A protein surface that mixes nonpolar side chains, charges of both signs and exposed loop backbone poses a chemical problem: a binder must cover the greasy parts while replacing the water it strips from the polar ones. The surface here belongs to a redoxin domain protein from Terriglobia, and its partner is an 89-residue minibinder. All structures and binding effects described here are computed, not measured.

The target sequence: MAARRTPKLLQAGARAPDFRLPRLIEGKAGGEATLGELLTGGEALLAFFKVTCPVCQLTFPFLERLHQGTLKIYGISQNDVKDTREFNREFGVTFPTLLDPEDDDFEASNAFGISSVPTMFLVESDGAISRVMEGWSKREIEWLGGKAGVRPFRQGDNVPEWKPG

The starting binder, which is the first reference: MPKIILDSSDKLKEALKRLINGEPVDLNEILDYMEELGLDFDWLVWYFSHKYKKSKNKEKVVKAARKLQKQWKKEYGEDLSDEEFEKIL

Modelled complex:
């Protein structure tokens, strides 16, 4: 009985592992999506999260602002349908969300080597990871704003510079 | 047995909800949960700004934030200015 070893977090330059995950559709699980399908039409940001994670709660409203631009964003929730639906409602998330729950032993999260959330991967259309972002970084969100063609922060947004996940 | 990190996140969420509702809550438990989760006052400012914007009863949100500001100063001895917490408004 060996102690479970945490897989290493994938780095920029690595190939993003494929997956097949249920979608959250209108507050219900409905159908599945593969990584290849998500990359149709260009790069995508994959944002792994848990609904109770305070740093995820901070991060996702600003990802939603990025979603108003040209960046494709997918949330990958480690929680069930009900909790994920409530999170999206509370934090105003409208971008597509997939489920990677404990019932499936966090298969995609483990394949990406995630040991904390939020963790985000920018994945190019050819499947290569070009950027890995752990926790909350105001500077990383600003950088993503450049990709999305939007400014994510307004005067009066009171956010930390950095938080670990 | 519940995992400690998962319990702290759930308990923080429930404790903050109670605080905003004006229900009994141990303010030091909130600070302990935040410490276990690696949070500090800058997250609290964001959190209460978020609740202020969404709340129908903004006075309750401000009162909750002020109670935690006071407890933070008492427990940590930090000079956390009223100006920083007024950003919530």

Each round applies mutations to the reference, the best design so far.

Is W43F predicted to strengthen or weaken the complex? It weakens it. Trp43, on the binder's third helix, lies against the target's Pro54 and Leu58 and hydrogen-bonds to the Pro54 backbone. Phenylalanine keeps only the packing on Pro54. Its smaller ring lacks the indole NH, so lost reach and the lost hydrogen bond probably both contribute.

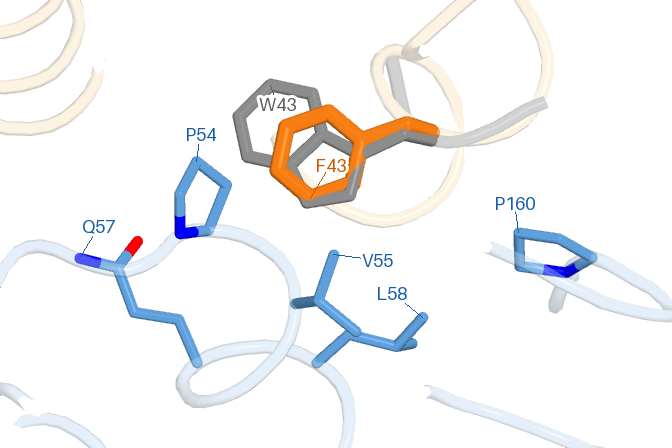
W43F near the target's Pro54 and Leu58, with the old side chain gray, the new one orange and target residues blue. Each close-up shows one of several predicted models, with close polar atoms joined by dashes; a bond that most other predictions lack is treated as absent in the text.

Is predicted binding impaired by L6F+D40S+V45R? Yes, severely, and the variant cannot be placed reliably on the target. In the reference, binder Leu6 grazes the target's Lys50 and Thr52, Asp40 pairs with its Lys163, and Val45 rests on its Asn158. Added bulk or the lost charge pair could be responsible, but this round cannot separate them.

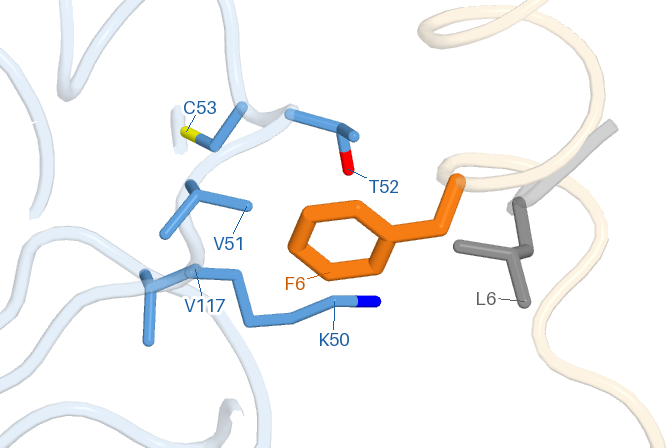
L6F, overlaid on the reference pose, near the target's Lys50 and Thr52.

Is complex formation computed to be favoured or disfavoured by D42Q+V45N+K54G? Strongly disfavoured, with no dependable binding geometry. All three sit on the binder's third helix, where Asp42 pairs with target Lys163, Val45 meets target Asn158, and Lys54 hydrogen-bonds to the backbone of target Glu90. Glutamine removes a charge, and asparagine and glycine are poor helix formers, so the damage may be shared.

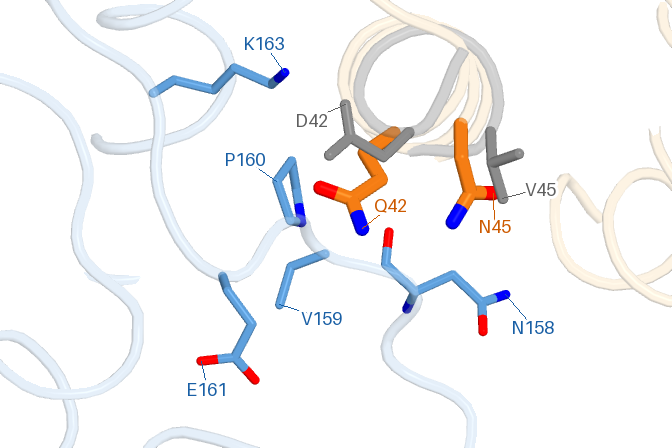
D42Q and V45N, overlaid on the reference pose, near the target's Asn158, Pro160 and Lys163.

What does W46Q do to the modelled strength of the complex? It weakens it greatly, leaving the binder's position uncertain. Binder Trp46 packs against Gln57 and Leu58 on a target helix. A flexible, polar glutamine presumably cannot cover that patch as a broad, flat indole does.

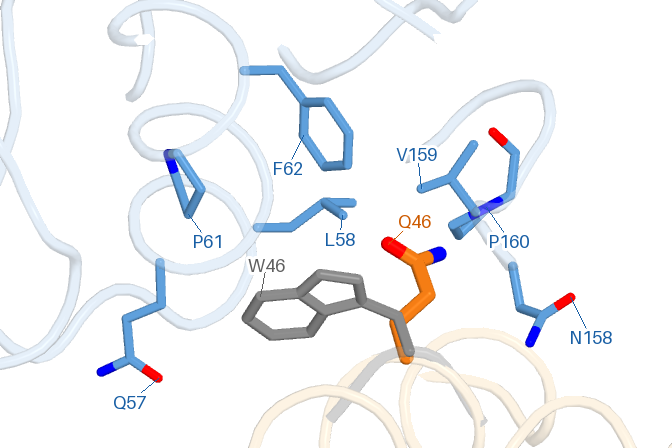
W46Q, overlaid on the reference pose, near the target's Gln57, Leu58 and Phe62.

Is the H50F variant predicted to lose affinity? No, it gains affinity and becomes the reference. Binder His50 hydrogen-bonds to target Glu90 and packs on target Phe91. Phenylalanine gives up the hydrogen bond but touches both Phe91 and Pro61, suggesting that this spot prefers a nonpolar ring. Elsewhere, binder Lys13 pairs with Glu90 as binder Lys54 lets go of it, and binder Pro2 meets target Phe106.

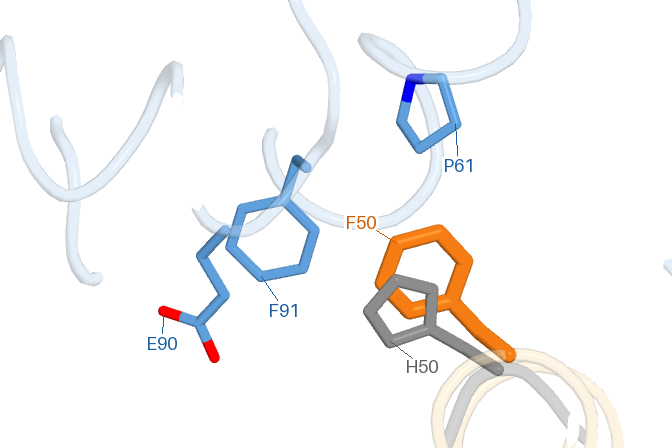
H50F beside the target's Pro61, Glu90 and Phe91.

Does K13F+L27P+L31F+W46Q strengthen or weaken the modelled complex? It weakens it sharply, and no convincing arrangement emerges. Binder Lys13 loses the charge that pairs with target Glu90. Leu27 and Leu31, on the binder's second helix, have no consistent target contact, though proline could disturb the fold. W46Q removes the ring now packing on the target's Gln57, Leu58 and Phe62, and its earlier showing alone suggests it could account for the loss.

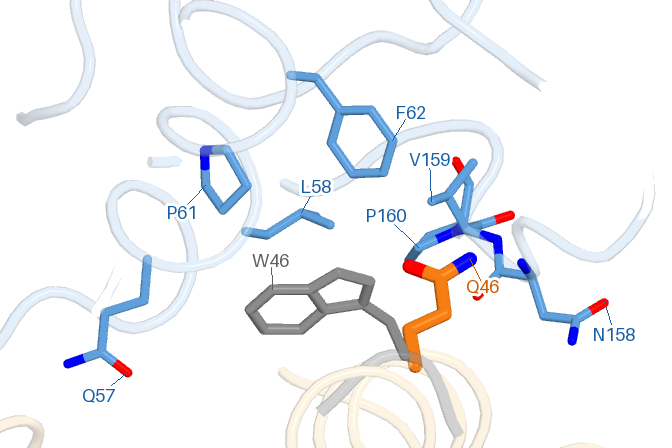
W46Q, overlaid on the reference pose, near the target's Leu58, Pro61 and Phe62.

Is binding expected to be impaired by V45L? No, it is about preserved, and the reference stays. Leucine at binder position 45 rests on target Asn158 just as valine does, and binder Ser49 gains a hydrogen bond to that asparagine. Either aliphatic side chain seems adequate against this loop.

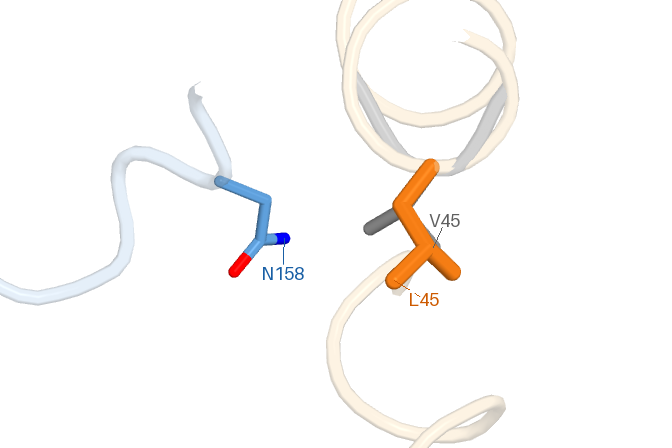
V45L beside the target's Asn158.

Is complex formation favoured or disfavoured by W46N in the prediction? Heavily disfavoured, with no trustworthy placement of the binder. Asparagine is even shorter than glutamine and also polar. That both amides fare so badly suggests the target's Gln57, Leu58 and Phe62 need a large, mostly nonpolar cover.

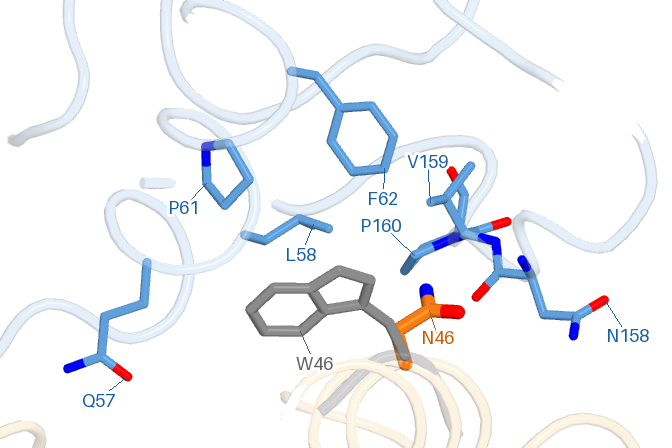
W46N, overlaid on the reference pose, near the target's Gln57, Leu58 and Phe62.

What is L37Y+W43F+F50M+K53L predicted to do to the strength of the complex? It reduces it drastically, and the binding mode is unresolved. Binder Leu37 only brushes target Pro54, but the other mutations remove the Trp43 indole, the ring on the target's Pro61 and Phe91, and the charge that pairs binder Lys53 with target Asp157. W43F costs less by itself in the first round, so the others probably add to the harm.

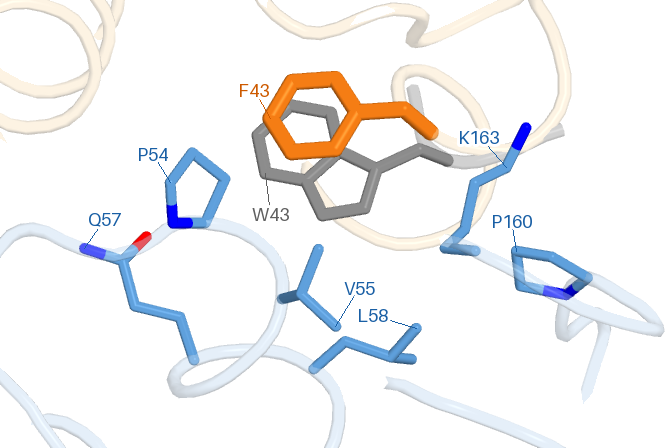
W43F, overlaid on the reference pose, near the target's Pro54, Val55 and Leu58.

Does the L6V variant lose computed affinity? No, affinity is essentially preserved, and the reference is unchanged. Neither leucine nor valine at this position on the binder's first helix touches the target consistently, so shortening the side chain has little to disturb.

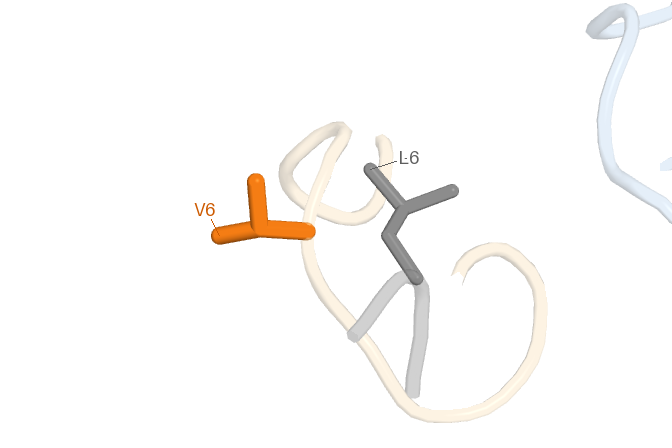
L6V, with the old binder overlaid on the new pose and no target residue close enough to draw.

Should L39S strengthen or weaken the complex, according to the prediction? It weakens it substantially, leaving no well-defined complex. Leu39, in the binder loop before the third helix, packs on target Pro54. Small, polar serine is a poor partner for a proline ring, and the loop may also need leucine to hold its shape.

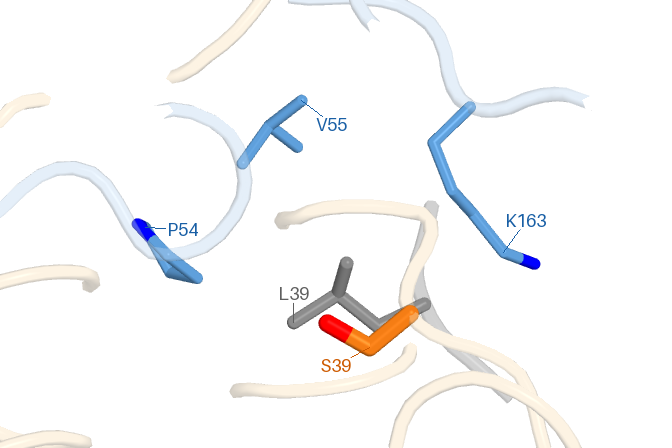
L39S, overlaid on the reference pose, near the target's Pro54 and Val55.

Is modelled binding impaired by K51Q? Yes, greatly. Lys51, on the binder's third helix, forms a salt bridge with target Glu90, whereas glutamine makes only glancing contact. The positive charge seems to be what matters, since a neutral side chain capable of hydrogen bonding does not substitute for it.

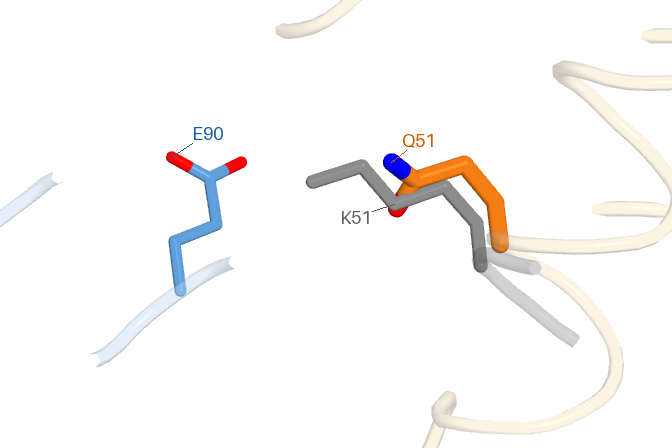
K51Q beside the target's Glu90.

Is complex formation predicted to be favoured or disfavoured by P2S+K13R+F50M? Strongly disfavoured, and the binder's placement is doubtful. In the reference, binder Pro2 touches target Phe106, Lys13 meets the target's Thr52 and Glu90, and Phe50 covers its Pro61 and Phe91. Arginine keeps the charge, while methionine trades a rigid ring for a flexible chain. F50M has now appeared in two large losses, but never alone, so it is only a suspect.

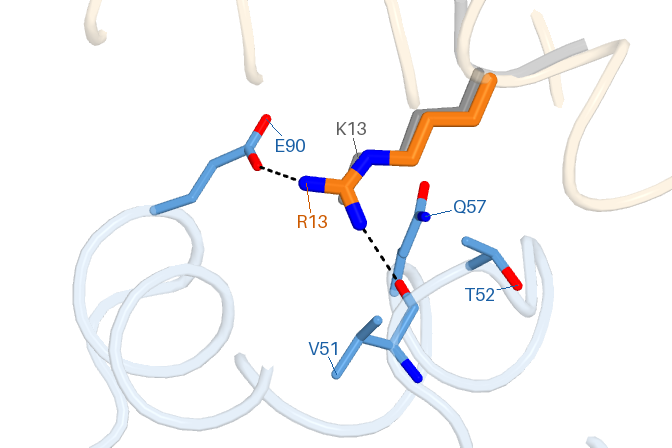
K13R near the target's Thr52, Gln57 and Glu90.

What does M1T do to the computed strength of the complex? Nothing notable, so the reference stands. The binder's terminal Met1 packs on target Phe106, and threonine keeps no lasting contact. A touch made by a chain end, which is often mobile, apparently contributes little.

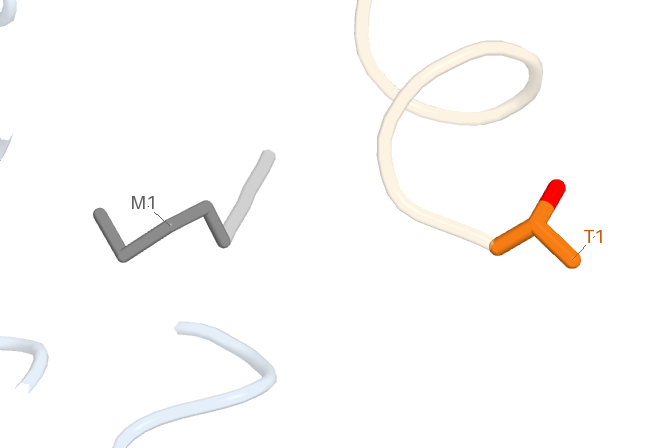
M1T, with the old binder overlaid on the new pose and no target residue near enough to show.

Is the L12F+D42E+K87M variant expected to lose affinity? No, affinity is roughly preserved, and the mutations are not kept. Binder Phe12 packs on target Pro54, which leucine only skims, and binder Asp7 gains a salt bridge to target Lys50. Binder Glu42 retains aspartate's packing on target Pro160 and its pairing with target Lys163. Binder Met87 loses the backbone hydrogen bond and packing that lysine has with target Asn158. Gains and losses may cancel, or each may be small.

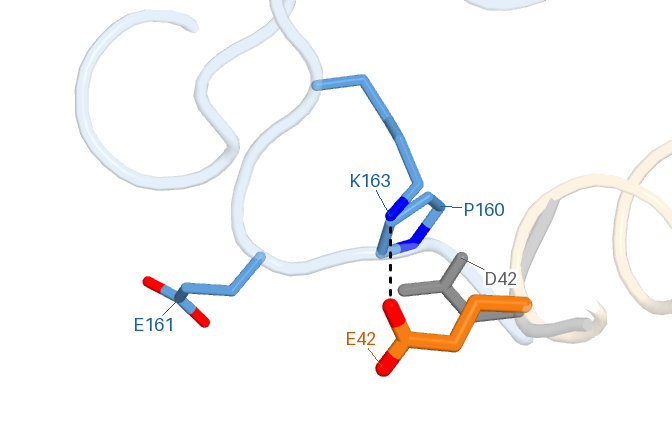
D42E beside the target's Pro160, Glu161 and Lys163.

Does S9G+D10E+K53R strengthen or weaken the predicted complex? It strengthens it, and this variant becomes the reference. Binder Arg53 keeps the salt bridge to target Asp157 and adds a hydrogen bond to the backbone of target Gly156, despite lying near the like charge of target Arg65. At target Thr52, binder Gly9 gives up most of serine's contact, and Glu10 packs without aspartate's hydrogen bond. Binder Trp46 gains target Val159, and binder Met1 reaches the target's Lys50 and Ser115, while Pro2 leaves target Phe106. Arginine's extra hydrogen-bonding capacity is a plausible cause, though it is not tested alone.

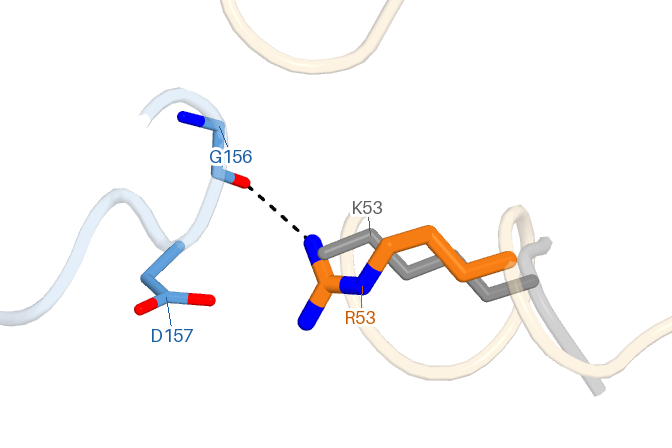
K53R beside the target's Gly156 and Asp157.

Is predicted binding impaired by G38E+D40G+V45L+K54R? Not at all; it is enhanced, and all four mutations enter the reference. Binder Arg54 hydrogen-bonds to the backbones of the target's Arg89 and Glu90, where lysine reaches only Glu90. Binder Leu45 stays on target Asn158, and binder Trp46 gains a backbone-to-backbone hydrogen bond with that residue. In the binder's loop, Glu38 merely skims the target's Lys163 and Pro164, and Gly40 gives up the salt bridge to Lys163, which is evidently dispensable here. The new backbone bonds may explain the gain, but no single mutation can be credited.

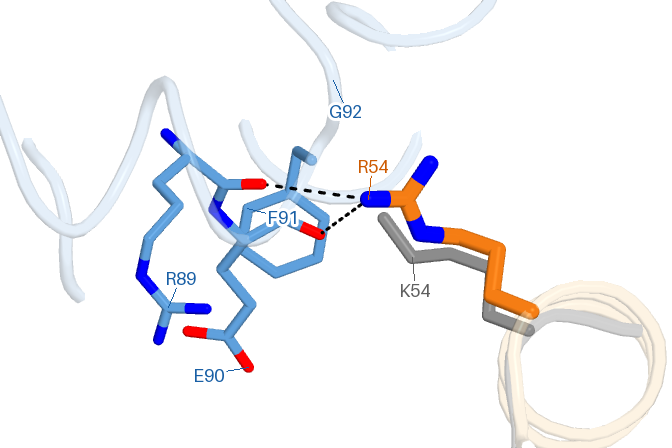
K54R beside the target's Arg89, Glu90 and Phe91.

Is modelled complex formation favoured or disfavoured by D42A? Strongly disfavoured, with no reliable docked arrangement. Binder Asp42 packs on target Pro160 and, with Asp40 gone, is the remaining salt-bridge partner of target Lys163. Alanine has neither the charge nor the reach. An acid appears to be needed, consistent with glutamate being tolerated and glutamine appearing in a much weaker variant.

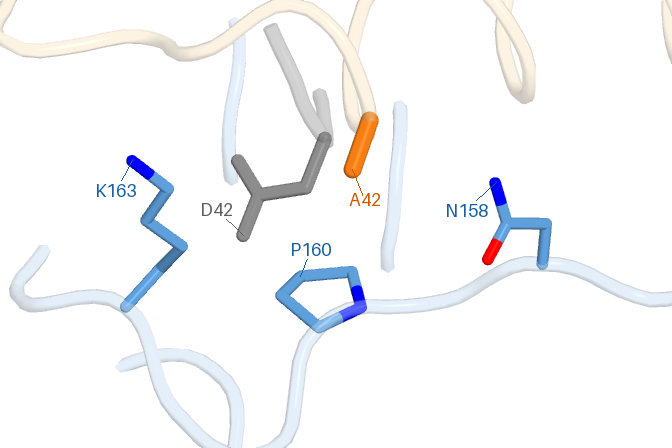
D42A, overlaid on the reference pose, near the target's Asn158, Pro160 and Lys163.

The best design overall carries S9G+D10E+G38E+D40G+V45L+H50F+K53R+K54R. It is predicted to bind far better than the start, with a confidently modelled interface.

Its sequence: MPKIILDSGEKLKEALKRLINGEPVDLNEILDYMEELELGFDWLLWYFSFKYRRSKNKEKVVKAARKLQKQWKKEYGEDLSDEEFEKIL

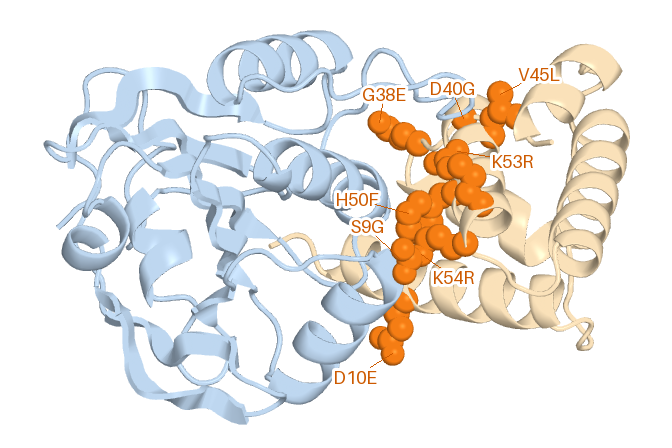
The whole final complex, with the target pale blue, the binder pale orange and side chains that differ from the start as orange spheres.

The predictions favour a binder whose third helix and preceding loop cover the target's nonpolar patch: leucine at 39 and tryptophan at 43 on target Pro54, tryptophan at 46 on the target's Gln57, Leu58 and Phe62, and phenylalanine at 50 on its Pro61 and Phe91. Around that patch, they favour an acid at binder position 42 for target Lys163 and a positive charge at 51 for target Glu90. Arginines at binder positions 53 and 54 reach target backbone and belong to improved variants, although neither is isolated. Valine or leucine serves at binder position 45, and positions 1 and 6 tolerate the smaller residues tried. The changes to avoid are smaller polar side chains at 39 or 46, loss of the indole at 43, and loss of charge at 42 or 51.